The starting design is a 92-residue minibinder that pairs one of its strands with a strand of its target, a type II toxin-antitoxin system MqsR family toxin from Gemmatimonadota. Beside that pairing, a binder helix and sheet close around a target loop.

The target: MGLRDVRVLLVDALESGRYQHQARQAQSEKNLLATEEISAAEVVALLHRCRGSEYSTSPLHFDPATTCHVFRPVQRGERWYIKAYFLSNDAVFISVHRAEH

The starting design: NYYYNYYYNDPDGDNREDYIEIDKVAKANGGSAYIIILKYMDKKGRRLVIHLFAPSLKEAKKLAKKEIKKMKKKGYIILAKPKIKETKPKAQ

Backbone model:
Amino acid sequence: MGLRDVRVLLVDALESGRYQHQARQAQSEKNLLATEEISAAEVVALLHRCRGSEYSTSPLHFDPATTCHVFRPVQRGERWYIKAYFLSNDAVFISVHRAEH
Amino acid sequence: NYYYNYYYNDPDGDNREDYIEIDKVAKANGGSAYIIILKYMDKKGRRLVIHLFAPSLKEAKKLAKKEIKKMKKKGYIILAKPKIKETKPKAQ
């Protein structure tokens, strides 16, 4: 499953409200979608800007059998970092923020 | 030190504290841990997933019950039965 297929699933999840957020024990401002500082529609726009070279996967550290999808799109000169995985048919967002490098 | 290097190896990724907790449980338990996956809704209506960690199935069940009590006391809604599974987190 590549960028194009994963993007379709994430966009569908965002537009239908079938998404959740990874809760963290030590909190972090790294999920601006969860704090409502960015909207689901804005995340959809960021995902559509993501080029193939800006997409990768990594194992979920908490459960390495689960694949995390990482998107580093650029919009208006700013690089973003979006990290999510699927739990059943819902998307779970870990990170939605501007990249720090 | 694993925790220090771990943080600097993933500067755009997850918070270091999340990794420290699962690594601590796994190290104490010979490289494996039990994860508990709880799906809940907070008072703002946000749907959330949290992972908790325990060294055994018995402790995982106990921790899940304790955490569900805390969430209900806060007025949160439990969205699904807790899922518990064994995992071997990636070692450093």
């Amino acid at each position: 499953m590549g960028l194009r297929d994963v993007r379709v699933l994430l966009v569908d999840a965002l537009e239908s409200g079938r998404y959740q957020h990874q809760a963290r024990q030590a909190q972090s401002e790294k999920n601006l979608l969860a704090t409502e500082e960015i909207s689901a529609a804005e995340v959809v726009a960021l995902l559509h800007r993501c080029r193939g070279s800006e997409y990768s996967t990594s194992p979920l550290h908490f459960d390495p059998a689960t694949t995390c999808h990482v998107f580093r799109p650029v919009q208006r000169g700013e690089r973003w970092y979006i990290k999510a995985y699927f739990l059943s048919n819902d998307a779970v967002f870990i990170s939605v923020h501007r990249a720090e490098h | 030190n694993y925790y220090y290097n771990y943080y600097y190896n993933d500067p755009d990724g997850d918070n270091r504290e999340d990794y420290i907790e699962i690594d601590k449980v796994a190290k104490a338990n010979g490289g494996s841990a039990y994860i508990i996956i709880l799906k809940y809704m907070d008072k703002k209506g946000r749907r959330l997933v949290i992972h908790l960690f325990a060294p055994s199935l018995k402790e995982a069940k106990k921790l899940a019950k304790k955490e569900i009590k805390k969430m209900k006391k806060k007025g949160y809604i439990i969205l699904a039965k807790p899922k518990i599974k064994e995992t071997k987190p990636k070692a450093q």

All structures and binding effects described here are computed predictions, not laboratory measurements. Binder R47 and V49 make backbone hydrogen bonds along target H21 to A23, while binder I22, H51 and F53 surround target F62. Each candidate makes replacements in the working design, the best binder so far.

What does D to Y at position 12 do, in a loop resting against target Y81? Predicted binding is about the same, so D stays. The tyrosine finds no steady partner, suggesting that the original contact contributes little here.

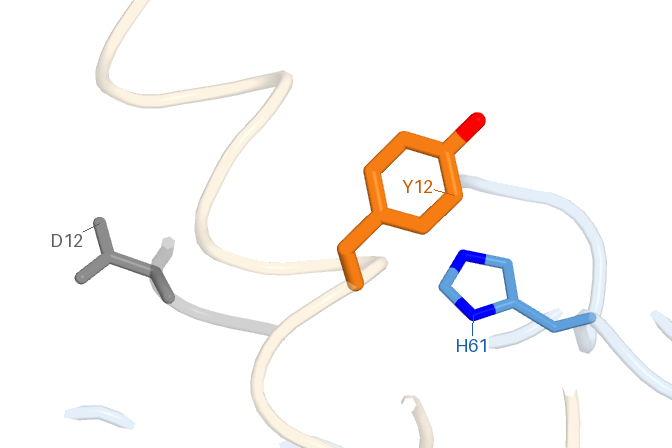
D to Y at position 12 near target H61, with the old binder overlaid on the new pose, the old side chain gray, the new one orange and target residues blue. Here and below, any dashes link polar atoms that lie close in one sampled model; some don't hold up in repeat predictions, and the text doesn't count them.

How about E to I at position 17, a helix residue that grazes target A26? The score is essentially level, and E stays. Isoleucine makes no lasting contact. Binder D18 loses its salt bridge to target R24 while binder N15 meets target H61, changes that may offset each other.

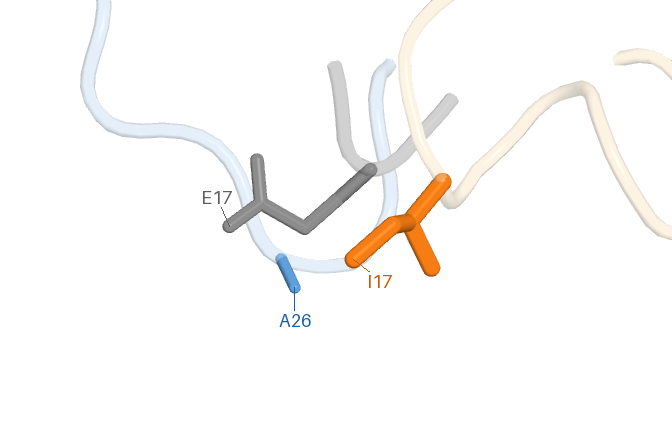
E to I at position 17, beside target A26.

What follows from F to I at position 53, which lies against target F62? The modelled interaction holds steady, and the working design keeps F. Isoleucine also reaches F62, so an aromatic ring seems optional here.

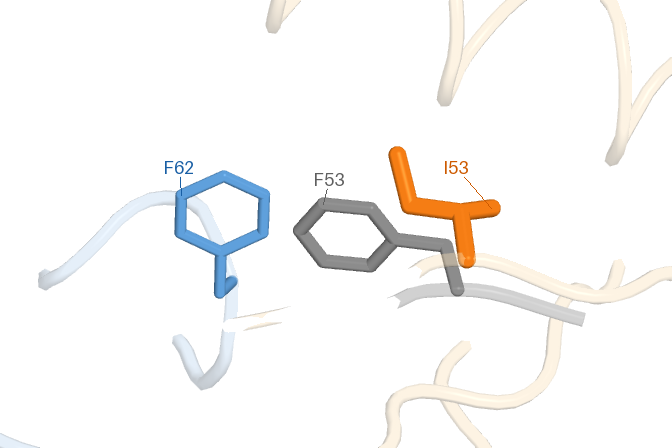
F to I at position 53, beside target F62.

Binder D18 forms a salt bridge with target R24 and touches F62, so what happens with D to W at position 18? The candidate is predicted to bind far worse and is dropped. It has no reliable placement on the target, so lost charge pairing and added bulk are only possible explanations.

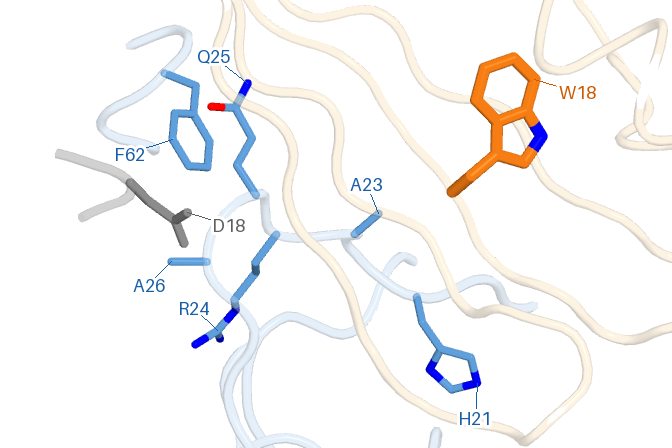
D to W at position 18, overlaid on the earlier pose near target R24 and F62.

Does I to L at position 35, a strand residue touching target D63, matter? It is expected to help, and it enters the working design. Leucine still touches D63, while binder T87 and K90 gain hydrogen bonds to the backbone of target F62 and H61, respectively. The different branching may let that loop settle closer.

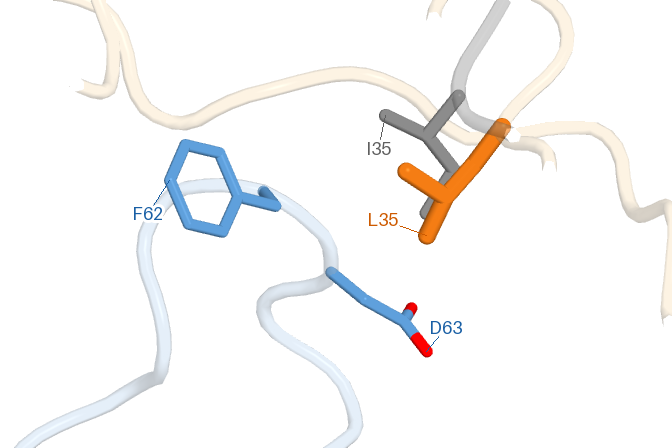
I to L at position 35, with target F62 and D63.

What about I to D at position 50, against target A23, together with K to F at position 90, which touches target P59 and hydrogen-bonds to H61? This candidate is predicted to bind more tightly, and both replacements carry forward. D50 still meets A23, and F90 lies against P59 and H61. The binder shifts, bringing its P11 onto target Y81 and its D10 and E17 into salt bridges with target K83 and R24. That repositioning may explain the gain, but neither replacement can be credited alone.

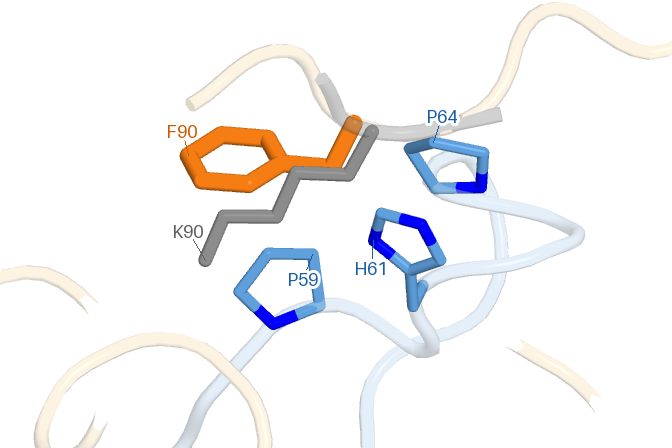
K to F at position 90, with target P59, H61 and P64.

How does D to Y at position 18 fare, where aspartate still pairs with target R24 and touches F62? Predicted binding is much weaker, so D remains. No dependable pose emerges to explain why, though trading an acid for a large ring may be hard in these particular surroundings.

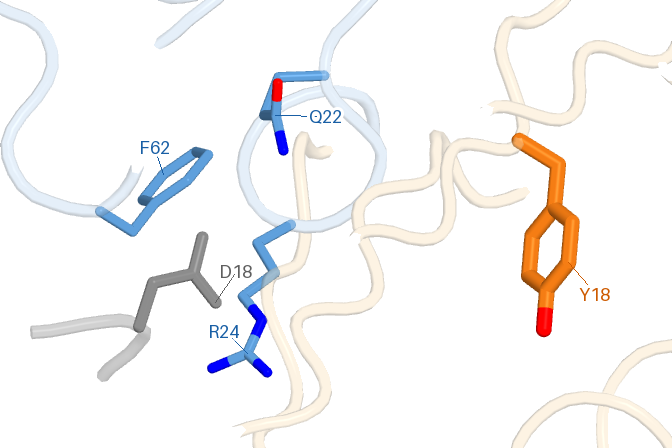
D to Y at position 18, overlaid on the earlier pose near target Q22, R24 and F62.

What comes of R to I at position 46, which hydrogen-bonds to the backbone of target A26? The score hardly moves, and R stays. Isoleucine only brushes target H21, A34 and E36, so the hydrogen bond appears dispensable.

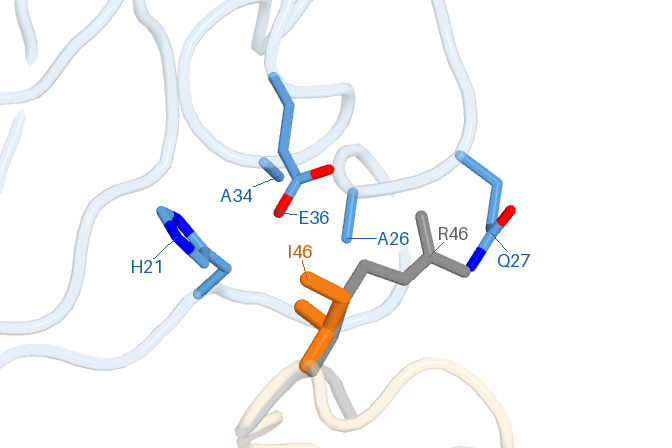
R to I at position 46, among target H21, A26, A34 and E36.

And I to F at position 22, on the helix facing target F62? The modelled interaction gets stronger, and F joins the working design. Its ring reaches both H61 and F62, plausibly covering these aromatic side chains more fully. Binder D14 also gains a salt bridge to target K30 and a hydrogen bond to H97, although binder E17 loses its bridge to target R24.

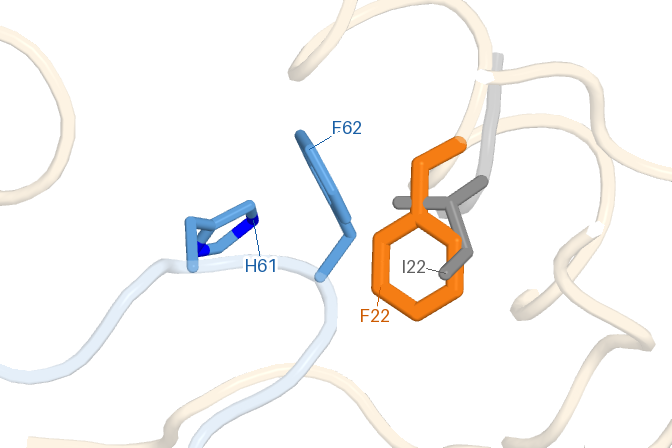
I to F at position 22, with target H61 and F62.

What if Y to E at position 19, against target H61 and F62, accompanies E to R at position 21, which pairs with target R24? The candidate is inferior by the score and is set aside. E19 touches only H61, R21 has no stable partner, and binder D18 also loses its bridge to R24. Reduced aromatic packing and a positive charge near R24 could each contribute.

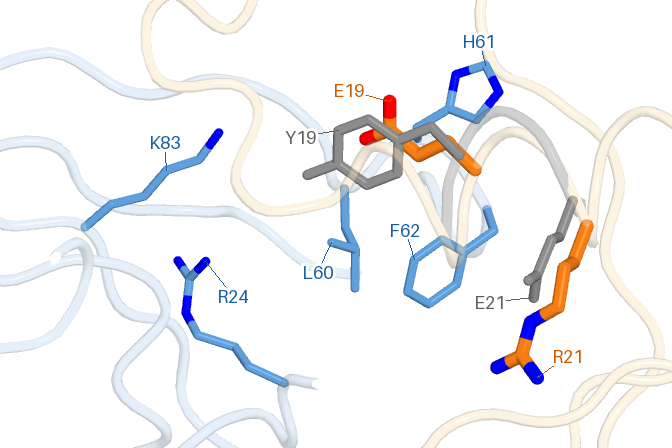
Y to E at position 19 and E to R at position 21, near target R24, H61 and F62.

Binder D14 engages target K30, S95 and H97, while binder P89 skims target H61 and P64. What do D to T at position 14 and P to L at position 89 do? Together they are expected to hurt, and neither is kept. Threonine makes only glancing contacts, and leucine no steady ones. Losing the aspartate's salt bridge and hydrogen bonds seems the likelier cause, though it is not tested separately.

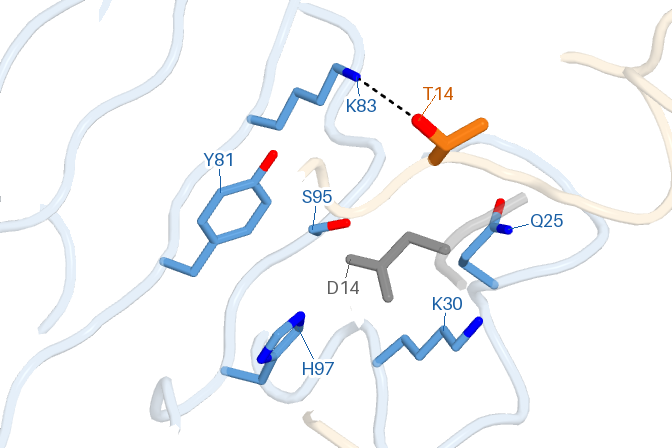
D to T at position 14, near target K30, S95 and H97.

How does D to Y at position 12, now touching target K30 and H97, combine with F to L at position 90, against target P59, H61 and P64? The pair is predicted to bind better and carries forward. Y12 keeps a backbone hydrogen bond to K30 and spreads across target Y81, H97 and A99, while L90 retains P59 and P64. Tyrosine made no difference earlier, so the shifted pose may now offer its ring a surface, although leucine could share the credit.

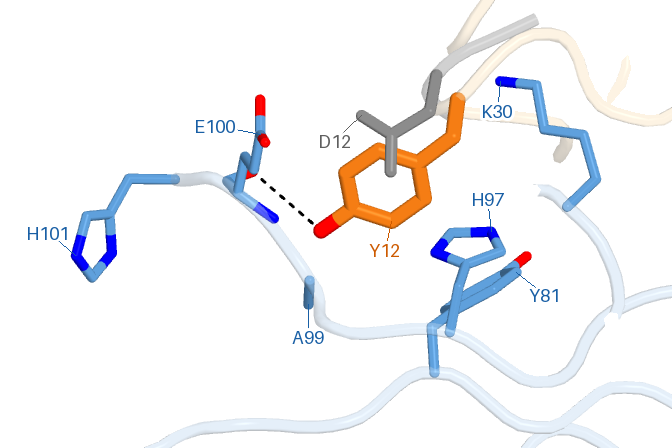
D to Y at position 12, with target K30, Y81, H97 and A99.

What of R to E at position 47, salt-bridged to target D90, plus D to E at position 50, against target A23? Predicted binding is comparable, and neither is adopted. E50 scarcely reaches A23. E47 sits near the like charge of D90, but keeps its backbone bond to target H21 and adds a hydrogen bond to Q20, which may compensate.

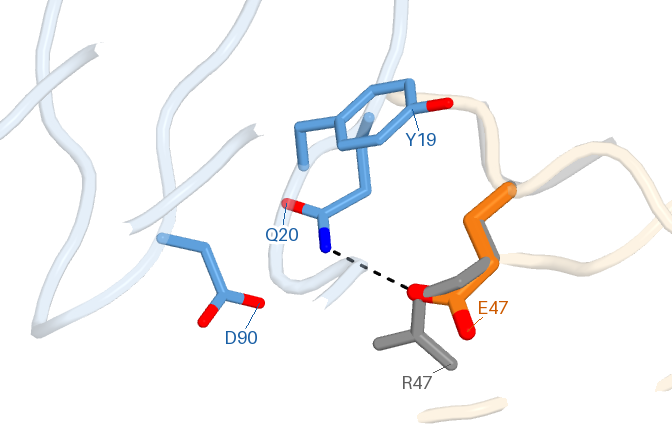
R to E at position 47, with target Y19, Q20 and D90.

Where do E to G at position 17, against target R24, and F to L at position 53, against target F62, lead? The modelled interaction gets far weaker, and both are discarded. Leucine still meets F62, but glycine has no steady contact, and binder D14 lets go of target K30. Since isoleucine was tolerated at each position, glycine loosening the helix is a plausible but unproven cause.

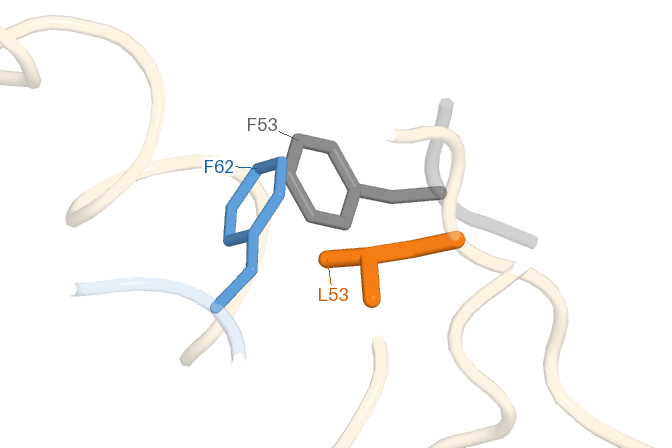
F to L at position 53, beside target F62.

What happens with R to K at position 47, paired with target D90, and L to A at position 90, against target P59 and P64? The score is much the same, so the working design stands. Lysine loses the salt bridge but preserves the strand pairing, while alanine touches P59 and bonds to target H61 through its backbone. Backbone contacts may count for more than side-chain size here.

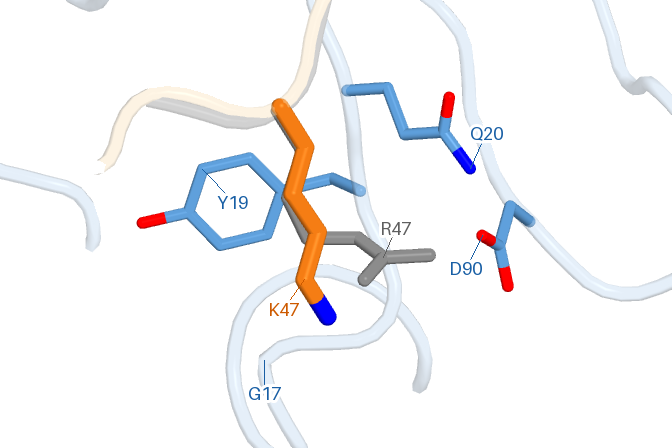
R to K at position 47, near target Q20 and D90.

Binder F22 covers target H61 and F62, and binder T87 hydrogen-bonds to the backbone of F62. How do F to W at position 22 and T to I at position 87 fare? The candidate is predicted to bind much more weakly and is dropped. Tryptophan contacts only F62, and isoleucine, lacking a hydroxyl, rests on target D63 instead. An oversized ring, the missing hydrogen bond or both could be responsible.

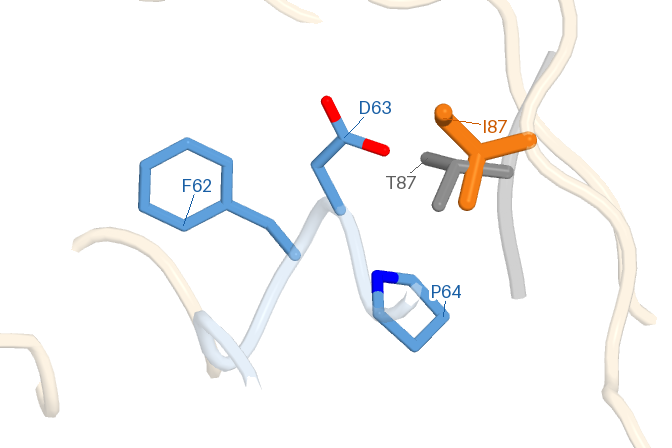
T to I at position 87, with target F62, D63 and P64.

What about D to Y at position 18, paired with target R24, alongside Y to D at position 19, which covers target L60, H61 and F62? Predicted binding is about unchanged, and neither is kept. Y18 lies against target Q22, R24 and F62, while D19 touches H61. Aspartate at 18 is therefore not indispensable. A smaller, acidic neighbour may make room or restore charge, though replacements adopted since the earlier Y18 candidate could also matter.

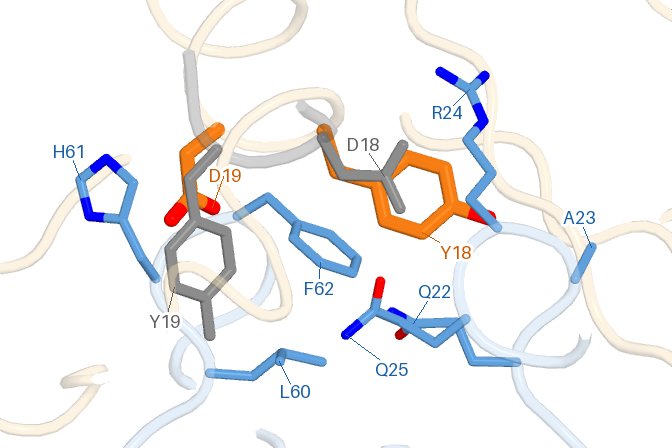
D to Y at position 18 and Y to D at position 19, near target Q22, R24, H61 and F62.

The best design overall carries Y12, F22, L35, D50 and L90, and is predicted to bind far better than the start, with a confidently modelled interface.

Its sequence: NYYYNYYYNDPYGDNREDYIEFDKVAKANGGSAYLIILKYMDKKGRRLVDHLFAPSLKEAKKLAKKEIKKMKKKGYIILAKPKIKETKPLAQ

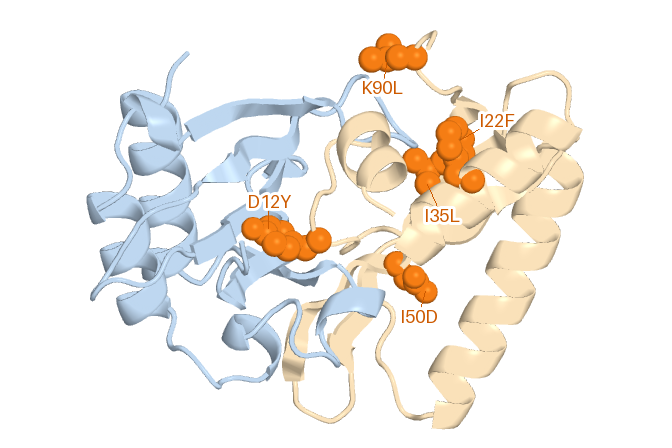
The final complex, with the target pale blue, the binder pale orange and side chains that differ from the start as orange spheres.

For this target, the predictions favor a binder strand whose backbone at positions 47 and 49 pairs with target H21 and A23, plus a snug pocket for target H61 and F62. That pocket uses aromatic rings at binder positions 19 and 22, leucine at 35, a hydrophobic side chain at 53 and a hydroxyl at 87. Around it, acids at 14 and 18 suit target K30 and R24, and tyrosine at 12 can cover target Y81 and H97. The side chains at binder positions 46, 47 and 90 are more forgiving. The predictions argue against introducing a large ring at 18 on its own and, less certainly because the replacements came in pairs, against glycine at 17, arginine at 21, tryptophan at 22, and removing the acid at 14 or the hydroxyl at 87.